The starting design was a 124-residue nanobody (VHH) directed at a transcription elongation factor from Pseudomonadota. All structures and binding outcomes described here were predicted by computation, and none came from an experiment.

Target sequence: MSSAFTKEQDDDELRMELPDRPISPHRNLVTPEGFALIEAELARLHKELEAAQAQDDKAAAARAARDFRYWSARRASAEIVRPIPDHEQARFGHRIVIEDESGKRQSFRLVGEDEADPAKGLIPYVAPLAKALLGKSVGDGVEVIHHSARIVEIG

Starting design: EVQLVESGGGLVQPGGSLRLSCAASGFSFNLLSPIGWVRRAPGKGEELVARIDYIDDSTSYADSVKGRFTISADISKNTAYLQMNSLRVEDTAVYYCARMKIGPGGRSITIDYWGQGTLVTVSS

In silico complex, binder last:
Amino acid sequence: MSSAFTKEQDDDELRMELPDRPISPHRNLVTPEGFALIEAELARLHKELEAAQAQDDKAAAARAARDFRYWSARRASAEIVRPIPDHEQARFGHRIVIEDESGKRQSFRLVGEDEADPAKGLIPYVAPLAKALLGKSVGDGVEVIHHSARIVEIG
Amino acid sequence: EVQLVESGGGLVQPGGSLRLSCAASGFSFNLLSPIGWVRRAPGKGEELVARIDYIDDSTSYADSVKGRFTISADISKNTAYLQMNSLRVEDTAVYYCARMKIGPGGRSITIDYWGQGTLVTVSS
């Protein structure tokens, strides 16, 4: 089943050091709450690495160290963006509501890549759907894969 | 309570065409949840045949059907479709409409709802 979707590499191999995780080439815009989550993840991984080293668990230490390097890079590149109160145009951090011809409404919030959670309406600002919304105003049209709608709220 | 109901299956000769439909009830299709078609051939596991991902503004297909099958959807009518052309005996399977869920961080996609399935038989 998972072979039809994006496969995550199984990293059960015991190594002293694992290859770095890929870093997104996009600017690392984050919300204030997204930045706090990055810092919490670093604190968690620091403790995990120390525990793995104390137990001489080389596989766990390698995974924790690789993840710590990843999140350290994400923290270092983070650009904290507070949502702008001016809702004339859709911008990073805003909540956008669209409405199609049938009157069906959908709501999204444009967030950083590490904050994305589409099941909760949080889409990464770099995704095509987000790019189709960014810079637009209430009343503007949006089109993705044969679906047309208009922005009706920006908050 | 959530239902996906497939239709349009049947018996067809090799080289023929069929169009499958999927109607959603108990929820609405939306731009946050990918829509897909999965098939299960006799003696084989499940294969993701086609998927629409609105967040990525993309469609994708299994190599086995690329160029022959086309997925589409009408969000306002809560309906998805699979146009199947140039059918082969190997396409014989039960076809399921699927709603999918993108996991946190956007790294995984799982199927959270399946339809009842519609049988497609391709035979001379």

Residues were numbered sequentially along each chain, not by an antibody scheme. In the binder's CDR1, Leu31 and Leu32 lay against a largely hydrophobic patch around target Phe108. CDR2 covered target Ile123, Pro128, Val144 and Ile145, while CDR3 followed the target loop from Ala116 to Ala119. The binder's framework also took part, with Ile75 and Asn78 hydrogen-bonded to target Lys104. Each mutant was made from, and compared with, the best design up to that point, termed the baseline.

## Mutant 1: S33F

S33F replaced a CDR1 serine that had no stable contact with the target. Relative to the baseline, the mutant was predicted to bind better. Phe33 rested against target Ala119, suggesting that the larger, nonpolar side chain reached surface that serine could not. The mutation was carried forward.

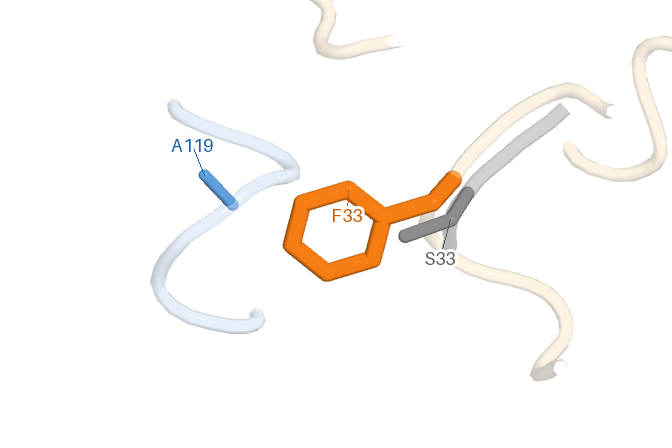
S33F beside target Ala119, with the old side chain in gray, the new one in orange and the target in blue. Dashes in these pictures mark polar contacts in a single prediction; only those that persist from model to model count as bonds in the text.

## Mutant 2: R107G

R107G removed a CDR3 arginine side chain that lay against target Arg21 despite their like charges. Predicted affinity fell far below the baseline, and the mutant could not be placed reliably on the target. Lost packing or a more flexible loop may have outweighed any relief of repulsion. Arg107 was kept.

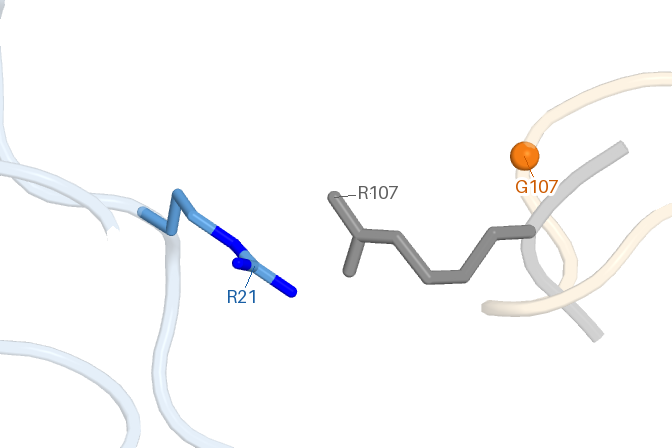
R107G, overlaid on the baseline pose, with target Arg21.

## Mutant 3: I55V+D56P

I55V+D56P altered two CDR2 neighbors. Ile55 had contacted target Pro118 and Ile123 and shared a backbone hydrogen bond with Leu129, whereas binder Asp56 only grazed target Pro128. Modelled association was strongly disfavored relative to the baseline, and the pair was dropped. No dependable pose emerged. Valine may have reduced packing and proline may have distorted the loop, but this mutant could not separate the two.

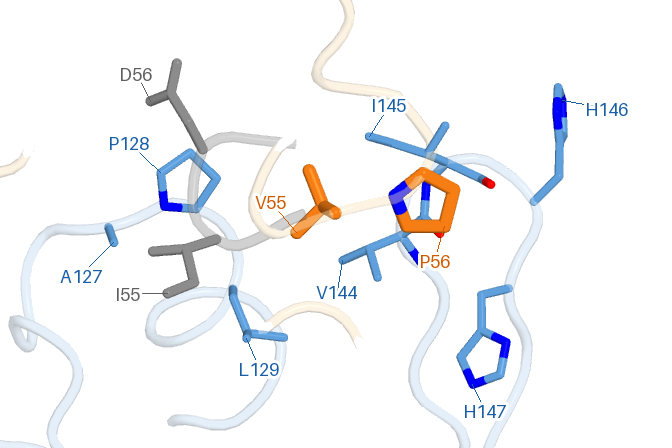
I55V+D56P, overlaid on the baseline pose, with target Ala127 to Leu129 and Val144 to His147.

## Mutant 4: F33H

F33H exchanged the CDR1 ring that rested on target Ala119 for an imidazole. Compared with the baseline, the mutant was expected to bind far worse. His33 scarcely reached Ala119, and binder Asn30 lost its contact with target Gln106. The smaller, more polar ring was probably a poor partner for the alanine methyl group, and Phe33 stayed.

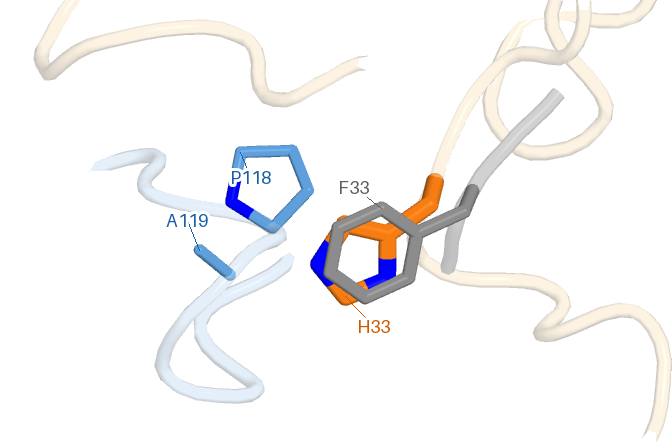
F33H with target Pro118 and Ala119.

## Mutant 5: L31S

L31S replaced the CDR1 leucine that sat among target Gln106, Phe108, Leu129, Val144 and His147, with a backbone hydrogen bond to Gln106. Computed affinity was greatly diminished versus the baseline, and the binding pose became uncertain. Serine was presumably too small and polar for this mostly hydrophobic site. Leu31 was retained.

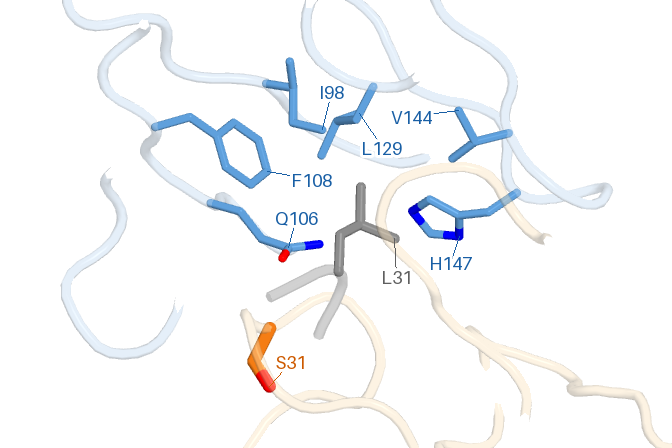
L31S, overlaid on the baseline pose, with target Ile98, Gln106, Phe108, Leu129, Val144 and His147.

## Mutant 6: D56L

D56L put leucine in place of the CDR2 aspartate that grazed target Pro128. For this binder, predicted association was favored over the baseline. Leu56 touched Pro128 just as lightly, so the contacts did not explain the gain. D56L joined S33F in the baseline.

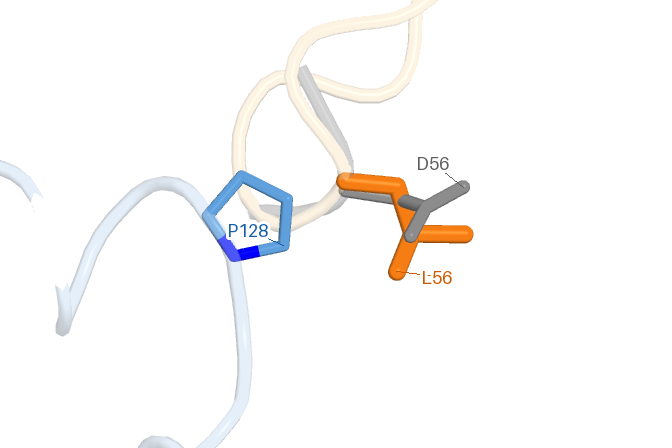
D56L with target Pro128.

## Mutant 7: L56I

L56I swapped that leucine, at the edge of target Pro128, for its isomer. Relative to the baseline, the mutant was predicted to bind worse. Ile56 made the same marginal contact, which left the cause unclear, although branching next to the backbone may have suited the loop less well. Leu56 remained.

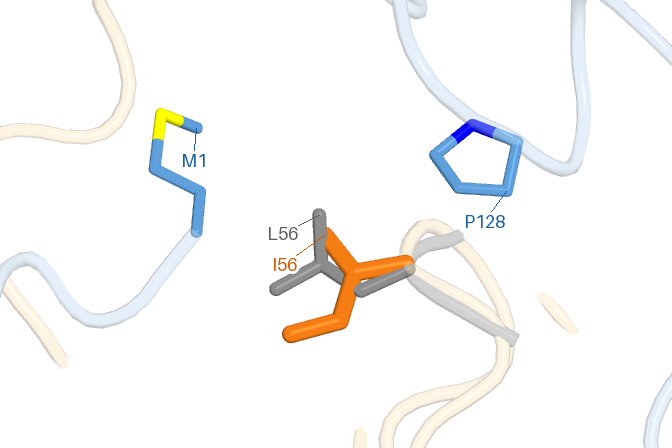
L56I with target Met1 and Pro128.

## Mutant 8: Y54N+D57Y

Y54N+D57Y changed two CDR2 residues. Tyr54 had leaned on target Ile145, and binder Asp57 had met target Pro128 and Val144 while hydrogen-bonding to the Ile145 backbone. Predicted affinity dropped sharply from the baseline, and no reliable complex was obtained. Loss of the ring at 54, added bulk at 57 or both could have been responsible. Neither mutation was kept.

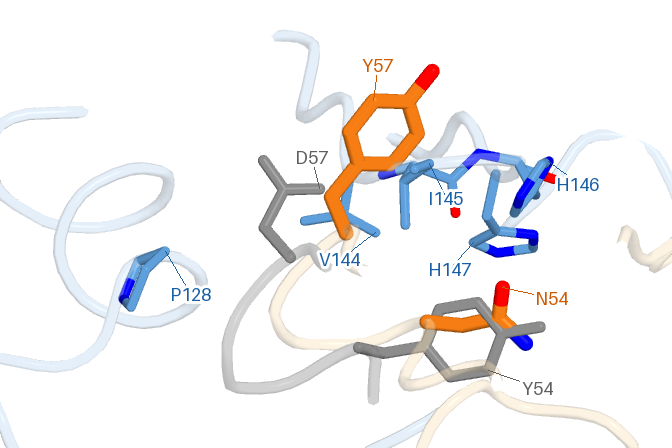
Y54N+D57Y, overlaid on the baseline pose, with target Pro128 and Val144 to His147.

## Mutant 9: I52T

I52T replaced a CDR2 isoleucine that lay against target His146. Computed association was heavily disfavored relative to the baseline. Thr52 only brushed target Ile145 and His146, so the smaller, polar side chain probably gave up packing and perhaps some support for the loop. Ile52 was retained.

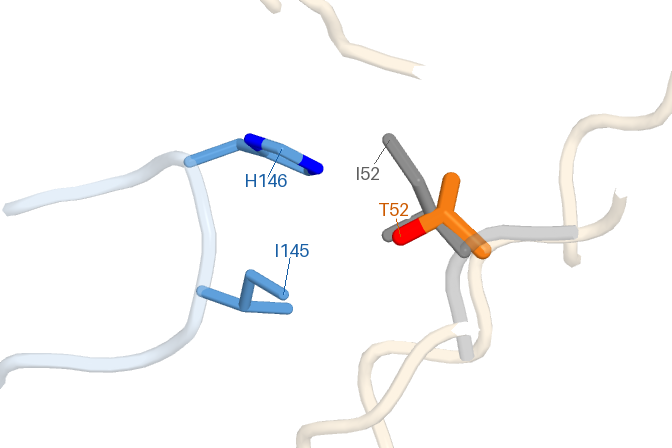
I52T with target Ile145 and His146.

## Mutant 10: F33D

F33D placed an aspartate where the CDR1 phenylalanine met target Ala119. The mutant was expected to bind worse than the baseline and was set aside. Asp33 held no stable contact. Binder Asn30, Leu32 and Lys101 lost their packing against target Gln106, Pro118 and Ala119, respectively, although binder Asp57 gained packing against target Ile145. This again suggested a nonpolar preference at 33, but the contacts did not explain why histidine had cost more.

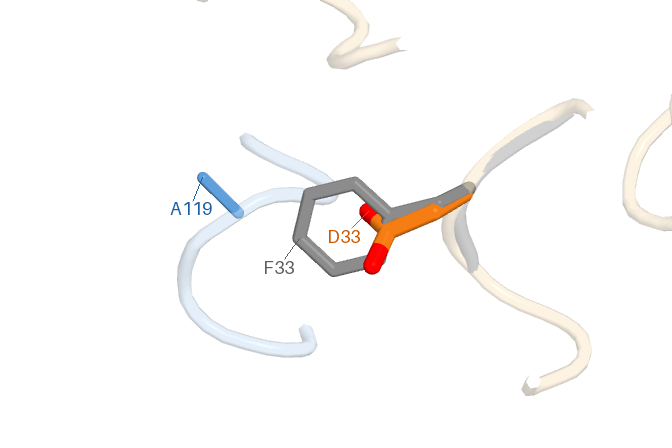
F33D with target Ala119.

## Mutant 11: L31N

L31N substituted an amide of similar size for the CDR1 leucine nestled against target Phe108, Leu129 and their neighbors. Modelled affinity was far lower than the baseline's, with no well-defined pose. Together with L31S, this implied that the site needed hydrophobic character and that size alone was insufficient. Leu31 stayed.

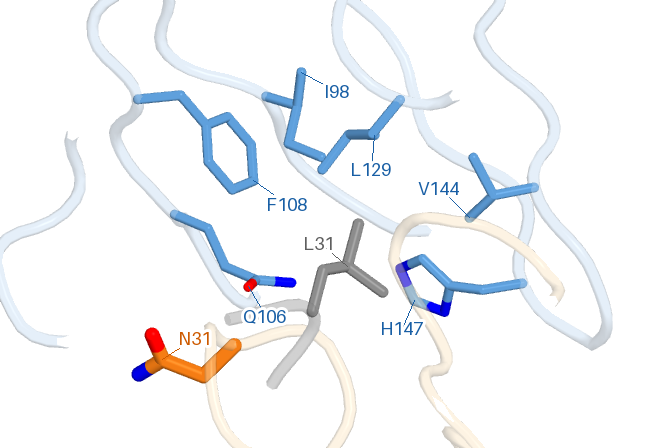
L31N, overlaid on the baseline pose, with target Ile98, Gln106, Phe108, Leu129, Val144 and His147.

## Mutant 12: I55V

I55V, this time alone, shortened the CDR2 side chain that contacted target Pro118 and Ile123. Predicted association was disfavored relative to the baseline, so Ile55 was kept. Val55 preserved the Ile123 contact and the backbone bond to target Leu129 but no longer reached Pro118, the likely source of the loss. Binder Pro104 also parted from target Asp117. The larger drop in mutant 3 hinted that proline had added a penalty, although the baselines differed.

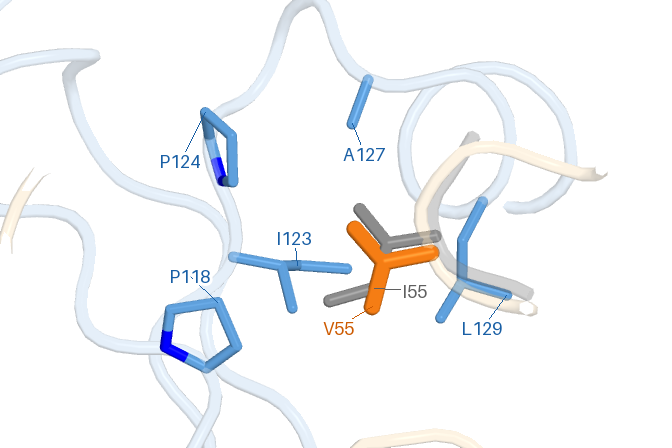
I55V with target Pro118, Ile123, Pro124, Ala127 and Leu129.

## Mutant 13: Y54T

Y54T replaced the CDR2 tyrosine that leaned on target Ile145. Against the baseline, the mutant was predicted to bind far worse, and its placement was unreliable. Threonine probably could not cover Ile145 as the broad ring had, a reading also consistent with mutant 8. Tyr54 was retained.

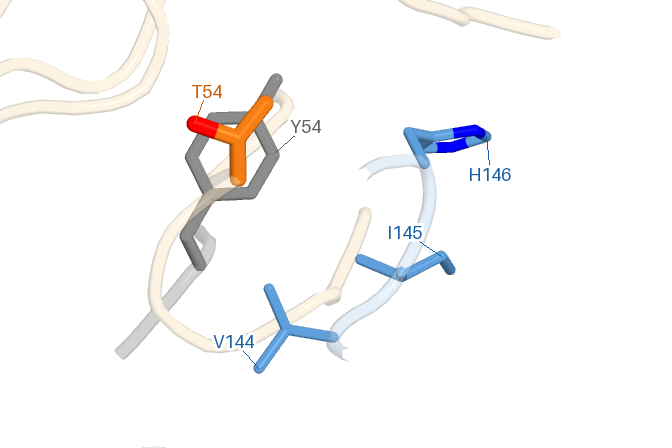
Y54T, overlaid on the baseline pose, with target Val144, Ile145 and His146.

## Mutant 14: I55W

I55W introduced tryptophan where the CDR2 isoleucine met target Pro118 and Ile123. Computed affinity was diminished versus the baseline. Trp55 kept the backbone bond and lay against target Pro118, Pro124, Ala127 and Leu129, and binder Tyr54 gained target Val144, but packing against Ile123 was lost. Fitting both Pro118 and Ile123 apparently mattered more than broader contact. Ile55 remained.

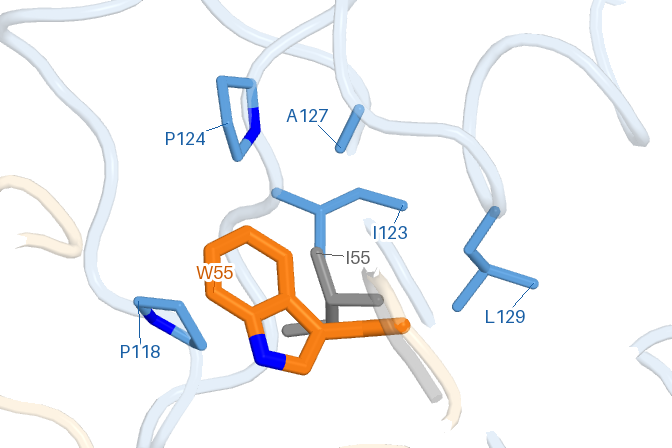
I55W with target Pro118, Ile123, Pro124, Ala127 and Leu129.

## Mutant 15: L56E+D57A

L56E+D57A changed adjacent CDR2 residues. Leu56 had grazed target Pro128, and binder Asp57 had contacted target Pro128 and Val144 and hydrogen-bonded to the Ile145 backbone. Modelled association was favored over the baseline, and both mutations were carried forward. Glu56 lightly touched target Ala127 and Pro128, binder Ala57 retained only Pro128, and binder Tyr54 now reached target Val144. Removing a carboxylate from nonpolar surroundings may have repaid the lost hydrogen bond, but neither mutation was tested alone.

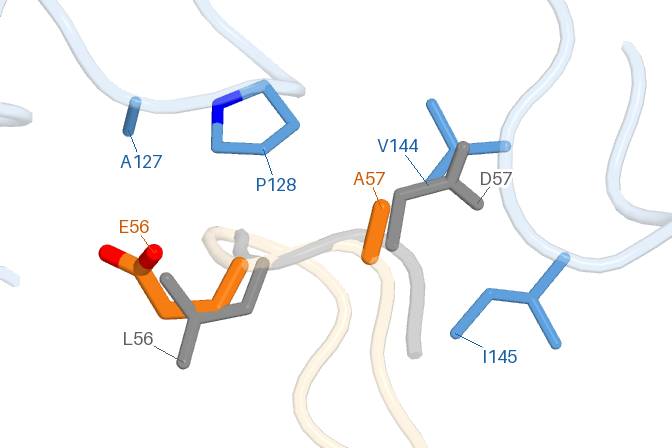
L56E+D57A with target Ala127, Pro128, Val144 and Ile145.

## Mutant 16: Y54F+I55D

Y54F+I55D removed the hydroxyl from the CDR2 tyrosine covering target Val144 and Ile145, and put aspartate in place of the isoleucine contacting target Pro118 and Ile123. Relative to the baseline, the mutant was expected to bind far worse, and it yielded no trustworthy pose. A charge in a hydrophobic site seemed the likelier cause, although Y54F was not isolated. The pair was dropped.

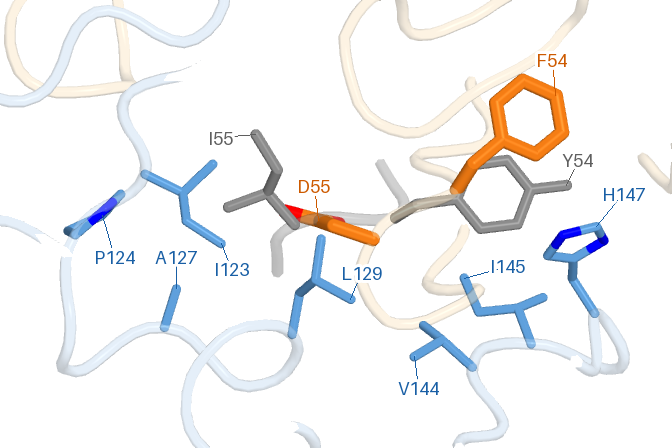
Y54F+I55D, overlaid on the baseline pose, with target residues including Ile123, Leu129, Val144 and Ile145.

## The final design and the target's preferences

The best design was mutant 15, which carried S33F+D56E+D57A relative to the starting design and was predicted to bind far better than it, with a confidently modelled interface.

Final design: EVQLVESGGGLVQPGGSLRLSCAASGFSFNLLFPIGWVRRAPGKGEELVARIDYIEASTSYADSVKGRFTISADISKNTAYLQMNSLRVEDTAVYYCARMKIGPGGRSITIDYWGQGTLVTVSS

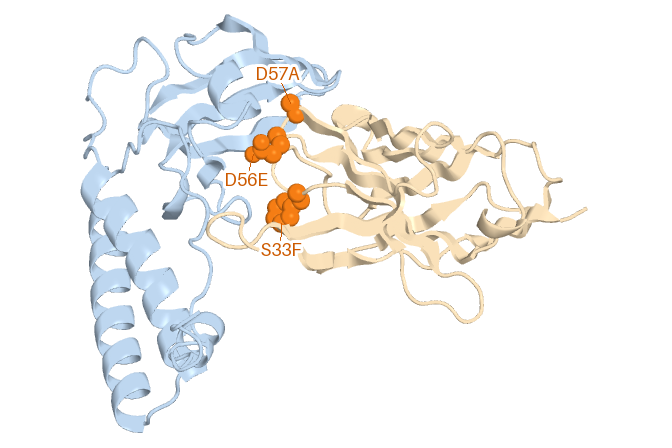
The whole final complex, with the target in pale blue, the binder in pale orange and the side chains that differ from the start as orange spheres.

The predictions favored a hydrophobic face built from CDR1 and CDR2. It comprised binder Leu31 against target Phe108 and Leu129, binder Phe33 over target Ala119, binder Ile52 and the Tyr54 ring beside target Ile145, and binder Ile55 spanning target Pro118 and Ile123. Backbone hydrogen bonds, framework contacts with target Asp100 and Lys104, and CDR3 along the target's Pro118 loop completed the interface. In CDR3, Arg107 was much preferred to glycine despite the nearby like charge. At the margin, binder position 56 accommodated leucine, or glutamate when paired with a small alanine at 57.

The predictions disfavored polar replacements at binder positions 31, 33 and 52, loss of the ring at 54, and either a smaller or a much bulkier side chain at 55. Isoleucine at 56 also fared worse than leucine. Aspartate at 55, proline at 56 and tyrosine at 57 warranted caution, although each appeared only in a double mutant.